How a nanobody reads a helical face of a NifU C-terminal domain

One residue stands out on this target surface: an arginine, long and positively charged, on a helical site made mostly of small or greasy side chains. The target is the bacterial NIF system FeS cluster assembly NifU C-terminal domain-containing protein; NifU proteins help build iron-sulfur clusters. The binder is a nanobody. Every structure and every verdict on binding here is computed, and none has been measured.

Target sequence: MELNQKVKKIIDGVRPAVQADGGDVELVDVNAQTGVVTVRLHGACVGCALADITVHAGLEQRLRKSIPEITAVKVTA
Starting nanobody sequence: QVQLQESGGGLVQPGGSLRLSCAASGSDFDLIVMGWYRQAPGKQRELVAAIIDNGRTYYADSVKGRFTISRDNAKNTVYLQMNSLKPEDTAVYYCTAAEFEYLRHYWGQGTQVTVSS

Predicted complex (target, then binder):
Amino acid sequence: MELNQKVKKIIDGVRPAVQADGGDVELVDVNAQTGVVTVRLHGACVGCALADITVHAGLEQRLRKSIPEITAVKVTA
Amino acid sequence: QVQLQESGGGLVQPGGSLRLSCAASGSDFDLIVMGWYRQAPGKQRELVAAIIDNGRTYYADSVKGRFTISRDNAKNTVYLQMNSLKPEDTAVYYCTAAEFEYLRHYWGQGTQVTVSS
């Protein structure tokens, strides 16, 4: 699954920054038909609105910049 | 590193308006998120509004329709237009930003907004 591997690599690249802030990010799903990536946020800042916005935006911009097939990132509970 | 400087706070009557500004300075100006938190005495800090460098915005329910966040990416400056102000909007308003490379957050010193007769 080349697309899934590309997405996981980029998410793994962001994890150190998120972990330094007391959280983590988990890849849940990559929908190849829609280009939607689903992630779950973990850690001490779960429910911290600004931290969630930052990780969401940071991941989405990284993925869309590097992988043309990606259209959006969704955060699930 | 990034320094954030707020301005535009003050005393205003109920129903009035204020516009807050926050300018970012330093090296590394790739700020993916800019926004505003507020904290009233004895209350928890709450997110008021945030804006992404692509223009997407987020607002607390308590301020929707009354506050508007905007940013000027060329100036690395975020603005909060606060209309129809109420006494419950009284708080210290903190500018915040996150840079793209490490997703690190930065905070301003805060600016007081007081809504009172």

Residues are counted straight along each chain, not by an antibody numbering scheme. The arginine is the target's R62. In the starting model, the backbones of binder F100 and E101 (CDR3) hydrogen-bond to it, and the F100 ring packs against it. Nearby, binder D53 (CDR2) hydrogen-bonds to the target's Q61, and R56 (CDR2) forms a salt bridge with the target's E60. The greasy part of the site, including the target's L50, I53 and A57, meets binder residues I32, V33, Y37, I52, Y58 and T96. Each round tests two substitutions together on the best-scoring sequence so far, the parent sequence; a round that scores higher supplies the next parent.

What happens if R56P in CDR2 is combined with F100L in CDR3?

Prediction: the pair scores below the parent sequence, which stays as it is. R56 loses its salt bridge with the target's E60, and P56 makes no steady contact. L100 keeps the backbone hydrogen bond to R62 but packs on Q61 instead of R62. The D53 bond to Q61 also disappears, while I52 gains packing on I53. The lost charge pairing probably contributes, since proline has no charge to offer.

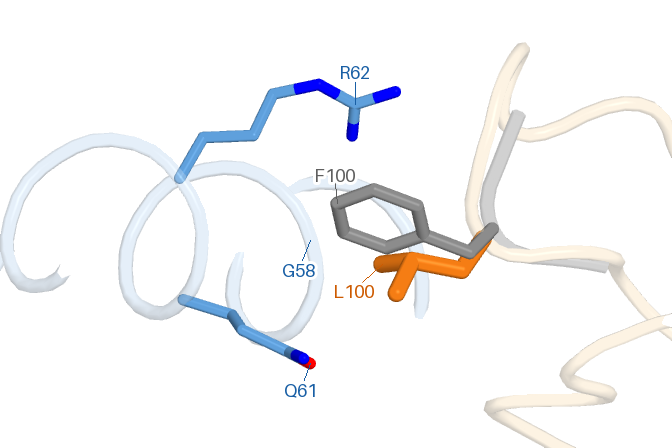
Close-up of F100L near the target's G58, Q61 and R62, with the old side chain gray, the new one orange and the target's residues blue. These views use one predicted model apiece and draw its polar contacts as dashes; only those that persist from model to model count as bonds in the text.

Now take D53N in CDR2 with F100Y in CDR3. Does the interface gain or lose?

Prediction: this is a better predicted binder, and both substitutions are carried forward. N53 still hydrogen-bonds to the target's Q61, and Y100 keeps both the packing on R62 and the backbone bond to it. The listed contacts therefore don't explain the gain. One possible reason is that asparagine keeps the polarity of aspartate without its negative charge.

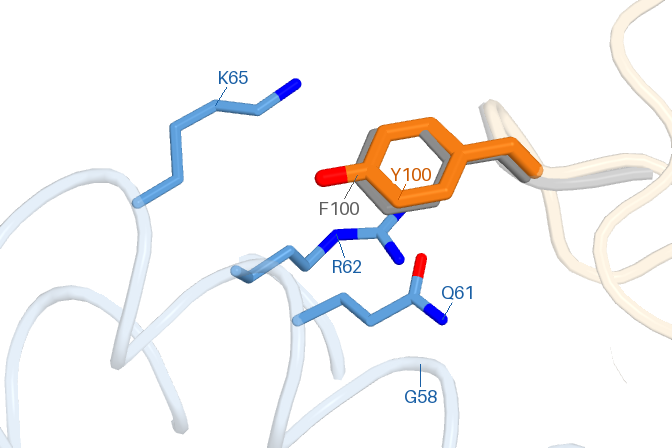
Close-up of F100Y beside the target's Q61 and R62.

How does the nanobody respond to Y58L in CDR2 and A98V in CDR3?

Prediction: the effect is strongly negative, and the parent sequence stands. In that parent, Y58 packs on the target's I53 and A98 on its T54. With both changed, the model settles on no reliable pose, so there are no new contacts to compare. Leucine is greasy but lacks tyrosine's aromatic ring, which may matter here; the round can't separate the two changes.

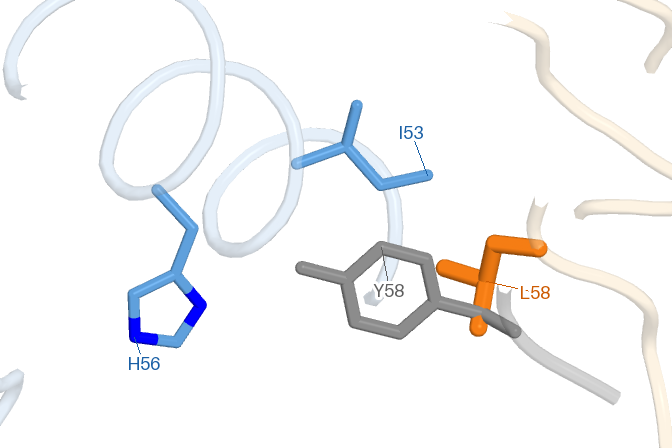
Close-up of Y58L near the target's I53 and H56.

What if two histidines come in, I32H in CDR1 and N53H in CDR2?

Prediction: the double change is far inferior by the score and is not kept. I32 had packed on the target's A57 and Q61, and N53 had hydrogen-bonded to Q61. Again no trustworthy pose emerges. A likely factor is that histidine is more polar than isoleucine and so suits the greasy A57 less well.

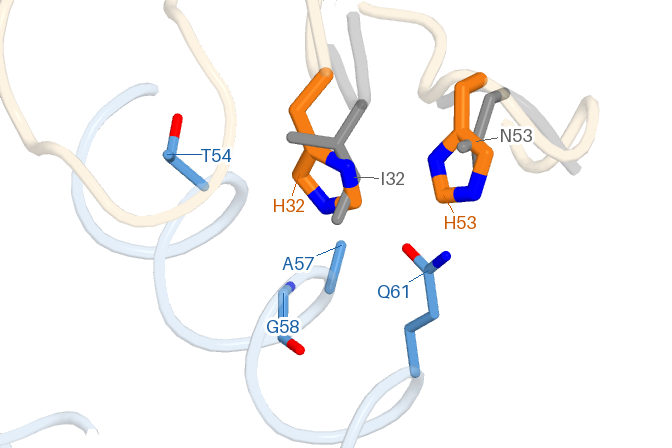
Close-up of I32H and N53H around the target's T54, A57, G58 and Q61.

Consider A50L and I52V, both in CDR2. What does resizing two greasy side chains do?

Prediction: the pair scores above the parent sequence and becomes part of it. A50 had hardly reached the target's I53, whereas the binder's new L50 packs on the target's A49, L50 and I53. V52 keeps the packing on A57 that I52 had. The larger greasy surface at position 50 is a plausible source of the gain, though the two changes were not tested apart.

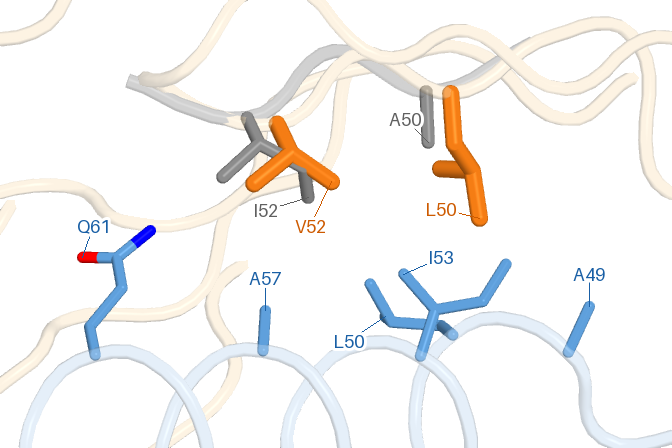
Close-up of A50L and I52V near the target's A49, L50, I53 and A57.

Can CDR3 take E101W together with H105G?

Prediction: no, the pair is expected to hurt badly, and the parent sequence is retained. The binding pose shifts. E101 gives up its backbone hydrogen bond to the target's R62, while W101 packs on V14 and A17. H105 had packed on the target's L50, A51 and T54 and hydrogen-bonded to T54; G105 hardly meets L50. Y100 also loses its backbone bond to R62. Glycine has no side chain with which to replace histidine's contacts, which probably adds to the loss.

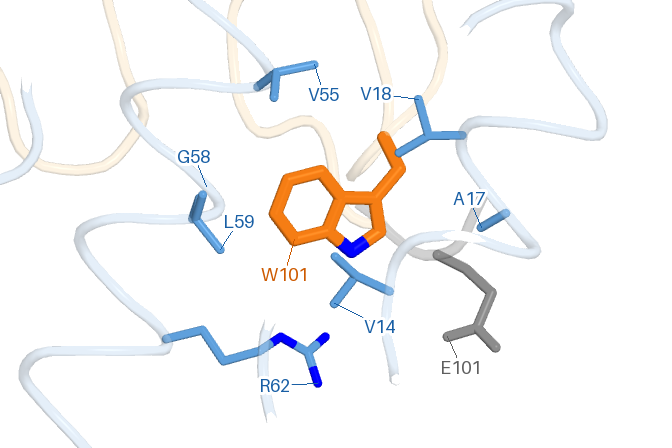
Close-up of E101W, with the old binder laid onto the new pose, near the target's V14, A17 and R62.

What follows from Y58W in CDR2 and Y100T in CDR3?

Prediction: a much poorer predicted binder, so neither change is adopted. W58 keeps the packing on the target's I53 and adds A49. T100 keeps its backbone bond to R62 but loses the packing there, as expected for a smaller side chain with no ring. Elsewhere, the side chain of Y37 no longer hydrogen-bonds to the backbone of the target's L50, and T96 stops packing on that residue.

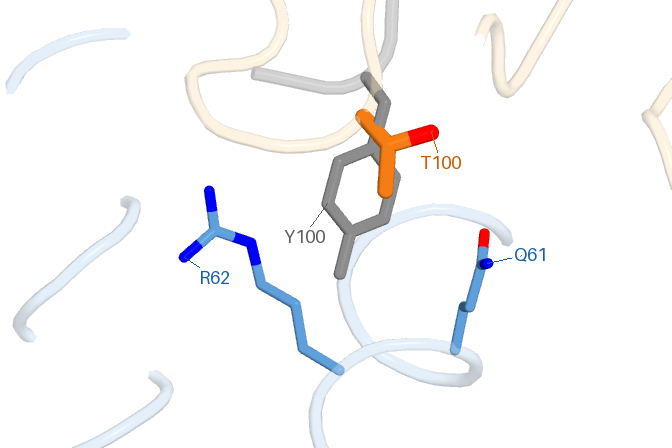
Close-up of Y100T beside the target's Q61 and R62.

Suppose L50G in CDR2 is paired with Y100L in CDR3. Where does that leave the score?

Prediction: far below the parent sequence, which is unchanged. The binder's L50 had packed on the target's A49, L50 and I53; G50 scarcely touches L50. L100 packs on G58, Q61 and R62 but loses the backbone hydrogen bond to R62. T96, H105 and W107 also stop packing on the target's L50. Removing the whole side chain at position 50 likely costs greasy contact.

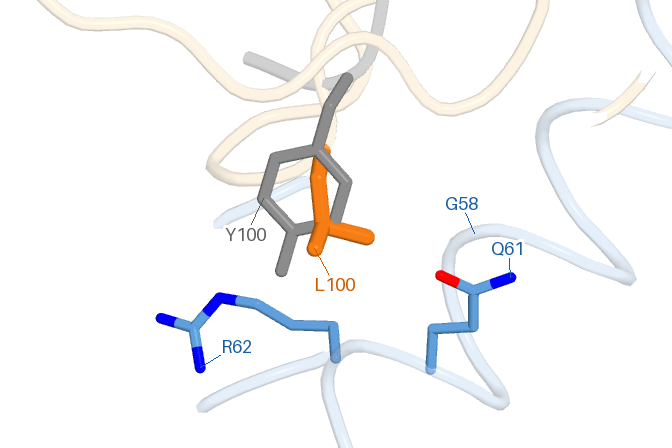
Close-up of Y100L near the target's G58, Q61 and R62.

What do F29S in CDR1 and L103F in CDR3 bring?

Prediction: the effect is positive, and both substitutions join the parent sequence. Position 29 has no steady target contact before or after. L103 had packed only on the target's T54; F103 packs on V14, V18, T54, V55, G58 and R62. H105 loses its packing and hydrogen bond with T54. The broad aromatic ring probably helps by covering more of the surface, although F29S was never tested alone.

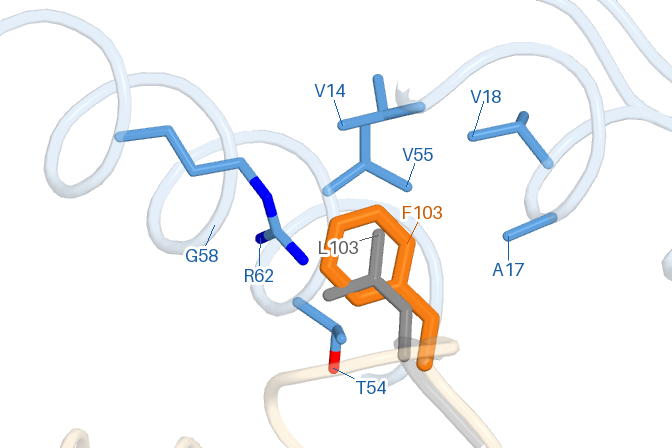
Close-up of L103F among the target's V14, A17, V18, T54, V55, G58 and R62.

Would two arginines, Y58R in CDR2 and A98R in CDR3, suit this surface?

Prediction: they are far inferior by the score, and the parent sequence holds. R58 still packs on the target's I53, and R98 swaps packing on T54 for a salt bridge with D21. Meanwhile, V33 stops packing on the target's L50, and the binder's L50 stops packing on A49. The new charge pairing evidently doesn't make up for the rest, perhaps because arginine is so much larger than alanine.

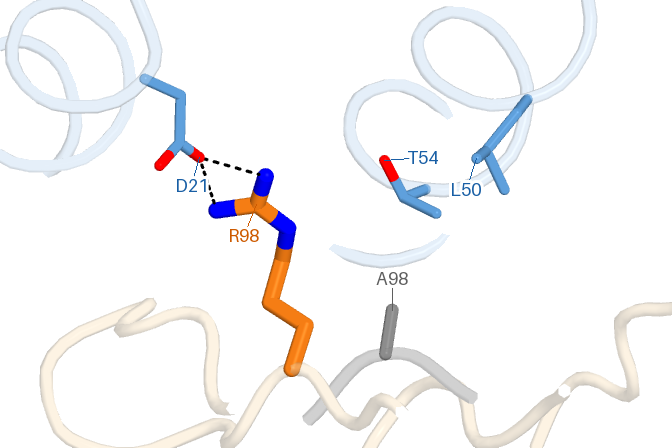
Close-up of A98R near the target's D21, L50 and T54.

What is the effect of L50A in CDR2 with Y100F in CDR3?

Prediction: the pair scores below the parent sequence, though not by a wide margin, and is set aside. The binder's L50 had packed on the target's A49 and L50; A50 only grazes I53. F100 packs on V14, G58, L59 and R62, but its backbone bond to R62 is gone. E101 exchanges its own backbone bond for a salt bridge with R62. Alanine's smaller greasy surface is one likely cause.

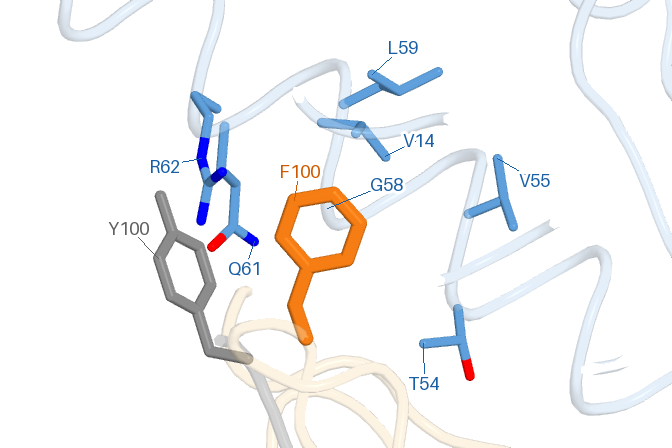
Close-up of Y100F near the target's V14, G58, L59 and R62.

How do Y58W in CDR2 and H105F in CDR3 fare as a pair?

Prediction: this is a far poorer predicted binder, and the parent sequence carries on. On paper the new side chains touch more: W58 packs on the target's A49 and I53, and F105 on L50, A51 and T54, where H105 reached only L50 and A51. Yet Y37 loses both its hydrogen bond to the backbone of the target's L50 and its packing there. Tryptophan's extra bulk may disturb its surroundings.

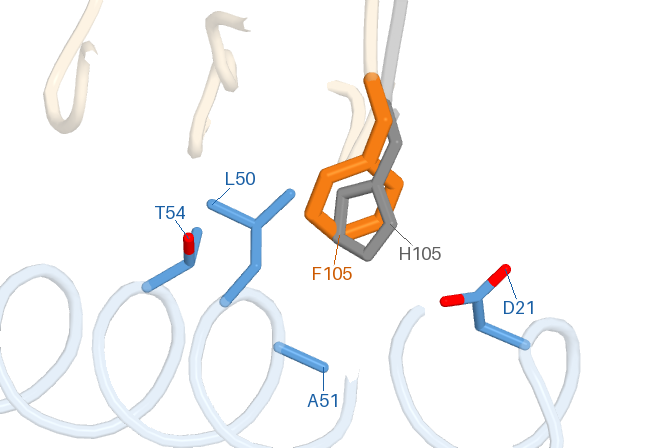
Close-up of H105F near the target's D21, L50, A51 and T54.

Next come two CDR2 changes, L50Y and N54Q. Do they improve the fit?

Prediction: they are expected to hurt severely, and neither is kept. Y50 packs on the target's I53 rather than on A49 and L50. Q54 packs on Q61, which N54 hardly met, and H105 regains contact with T54. Against this, V33 loses its packing on the target's L50 and T54, and Y58 its packing on I53. Tyrosine is probably too large at position 50.

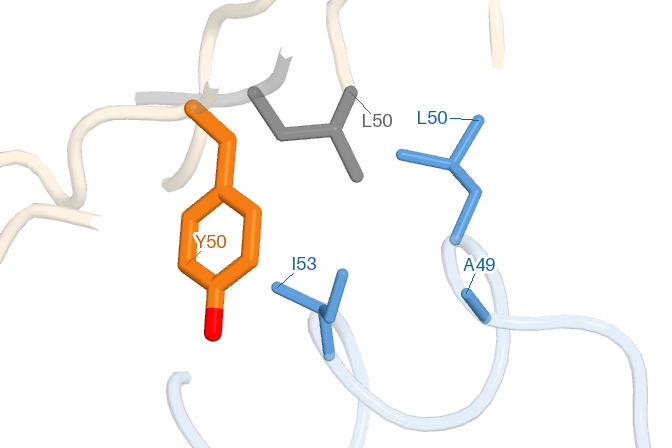
Close-up of L50Y near the target's A49, L50 and I53.

What if one greasy residue replaces another twice, with I32L in CDR1 and F103I in CDR3?

Prediction: the score falls far below the parent sequence, which remains in place. L32 packs on the target's T54 and A57 instead of A57 and Q61. F103 had packed on V14, V18, T54, V55, G58 and R62, while I103 packs only on A17. Isoleucine is greasy but smaller and not aromatic, a likely reason for the lost coverage.

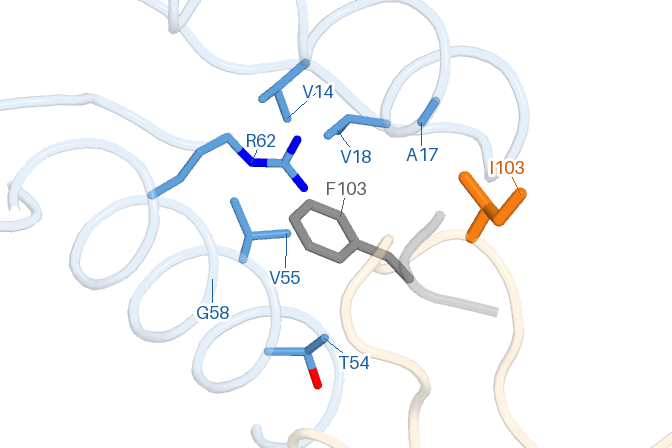
Close-up of F103I among the target's V14, A17, V18, T54, V55, G58 and R62.

What does CDR2 do with L50N and N54L?

Prediction: the effect is strongly negative, and the parent sequence is untouched. N50 packs on the target's I53 but no longer on A49 or L50. L54 gains packing on Q61, and H105 again packs on and hydrogen-bonds to T54, while V33 loses its packing on L50. A polar asparagine is presumably a poor match for greasy neighbors.

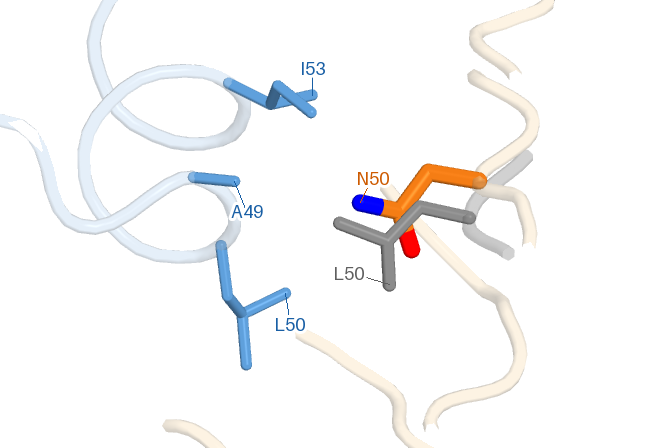
Close-up of L50N near the target's A49, L50 and I53.

And in CDR3, what of A98L with Y100T?

Prediction: the pair is much inferior by the score and is rejected. L98 still packs on the target's T54, and T100 keeps its backbone bond to R62 but not its packing. The whole pose shifts, and V33 and the binder's L50 lose their packing on the target's L50 and A49, respectively. Leucine's size in place of alanine may contribute.

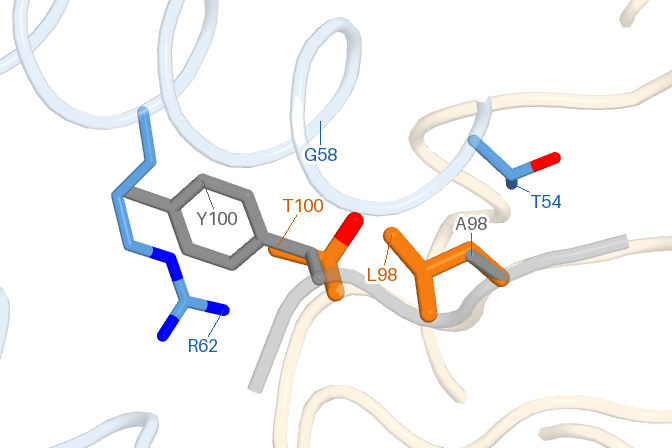
Close-up of A98L and Y100T, with the old binder laid onto the new pose, near the target's T54, G58 and R62.

Do two asparagines in CDR2, L50N and Y58N, serve the interface?

Prediction: they score far below the parent sequence, and neither enters it. The binder's L50 had packed on the target's A49 and L50, and Y58 on I53. No dependable pose results, so the new contacts are unknown. Replacing greasy and aromatic surface with small polar groups is a reasonable suspect.

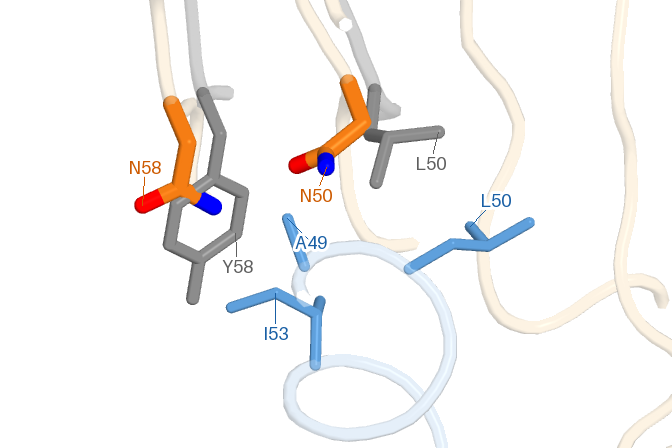
Close-up of L50N and Y58N near the target's A49, L50 and I53.

The best sequence overall is therefore the parent that includes F29S, A50L, I52V, D53N, F100Y and L103F. It is a far better predicted binder than the starting design, and its modelled interface is confident.

Final nanobody sequence: QVQLQESGGGLVQPGGSLRLSCAASGSDSDLIVMGWYRQAPGKQRELVALIVNNGRTYYADSVKGRFTISRDNAKNTVYLQMNSLKPEDTAVYYCTAAEYEYFRHYWGQGTQVTVSS

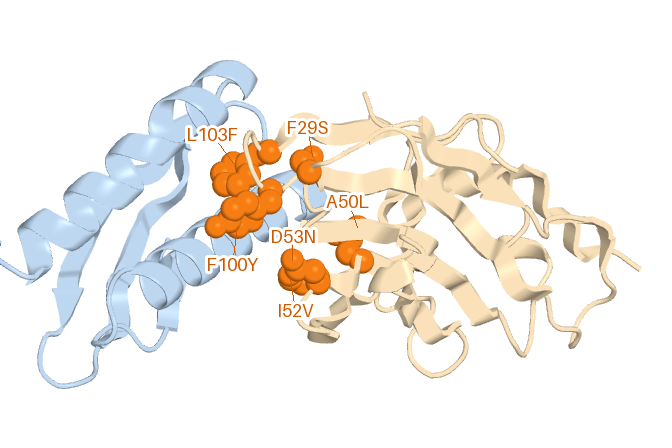
The whole final complex, with the target pale blue, the binder pale orange and the side chains that differ from the start shown as orange spheres.

What does this target want from a binder? The predictions favor a mid-sized greasy side chain at position 50, against the target's A49 and L50: leucine does better than glycine, alanine, asparagine or tyrosine, though always with a second change alongside. They favor a broad aromatic at 103, where phenylalanine spans V14 to R62 and both leucine and isoleucine cover less. Position 100 seems to want an aromatic that packs on R62 while its backbone bonds there. Tyrosine is in the best design, and leucine, threonine and a return to phenylalanine all appear in losing pairs.

Tyrosine at 58, against I53, is best left alone: leucine, tryptophan, arginine and asparagine all sit in pairs that fall far behind. Alanine at 98 looks similar, since valine, leucine and arginine fare no better, which suggests that small is safer. Isoleucine at 32 and asparagine at 53 suit A57 and Q61 in the best model, while the evidence for E101 and H105 is thinner but points toward keeping them.

The main things to avoid are bulk at 98, polar or missing side chains at 50, and trust in any single new contact. A salt bridge to D21 or extra packing on Q61 does not rescue a design whose other contacts with A49 and L50 slip. Because every round changes two residues, these remain predicted tendencies, not isolated effects.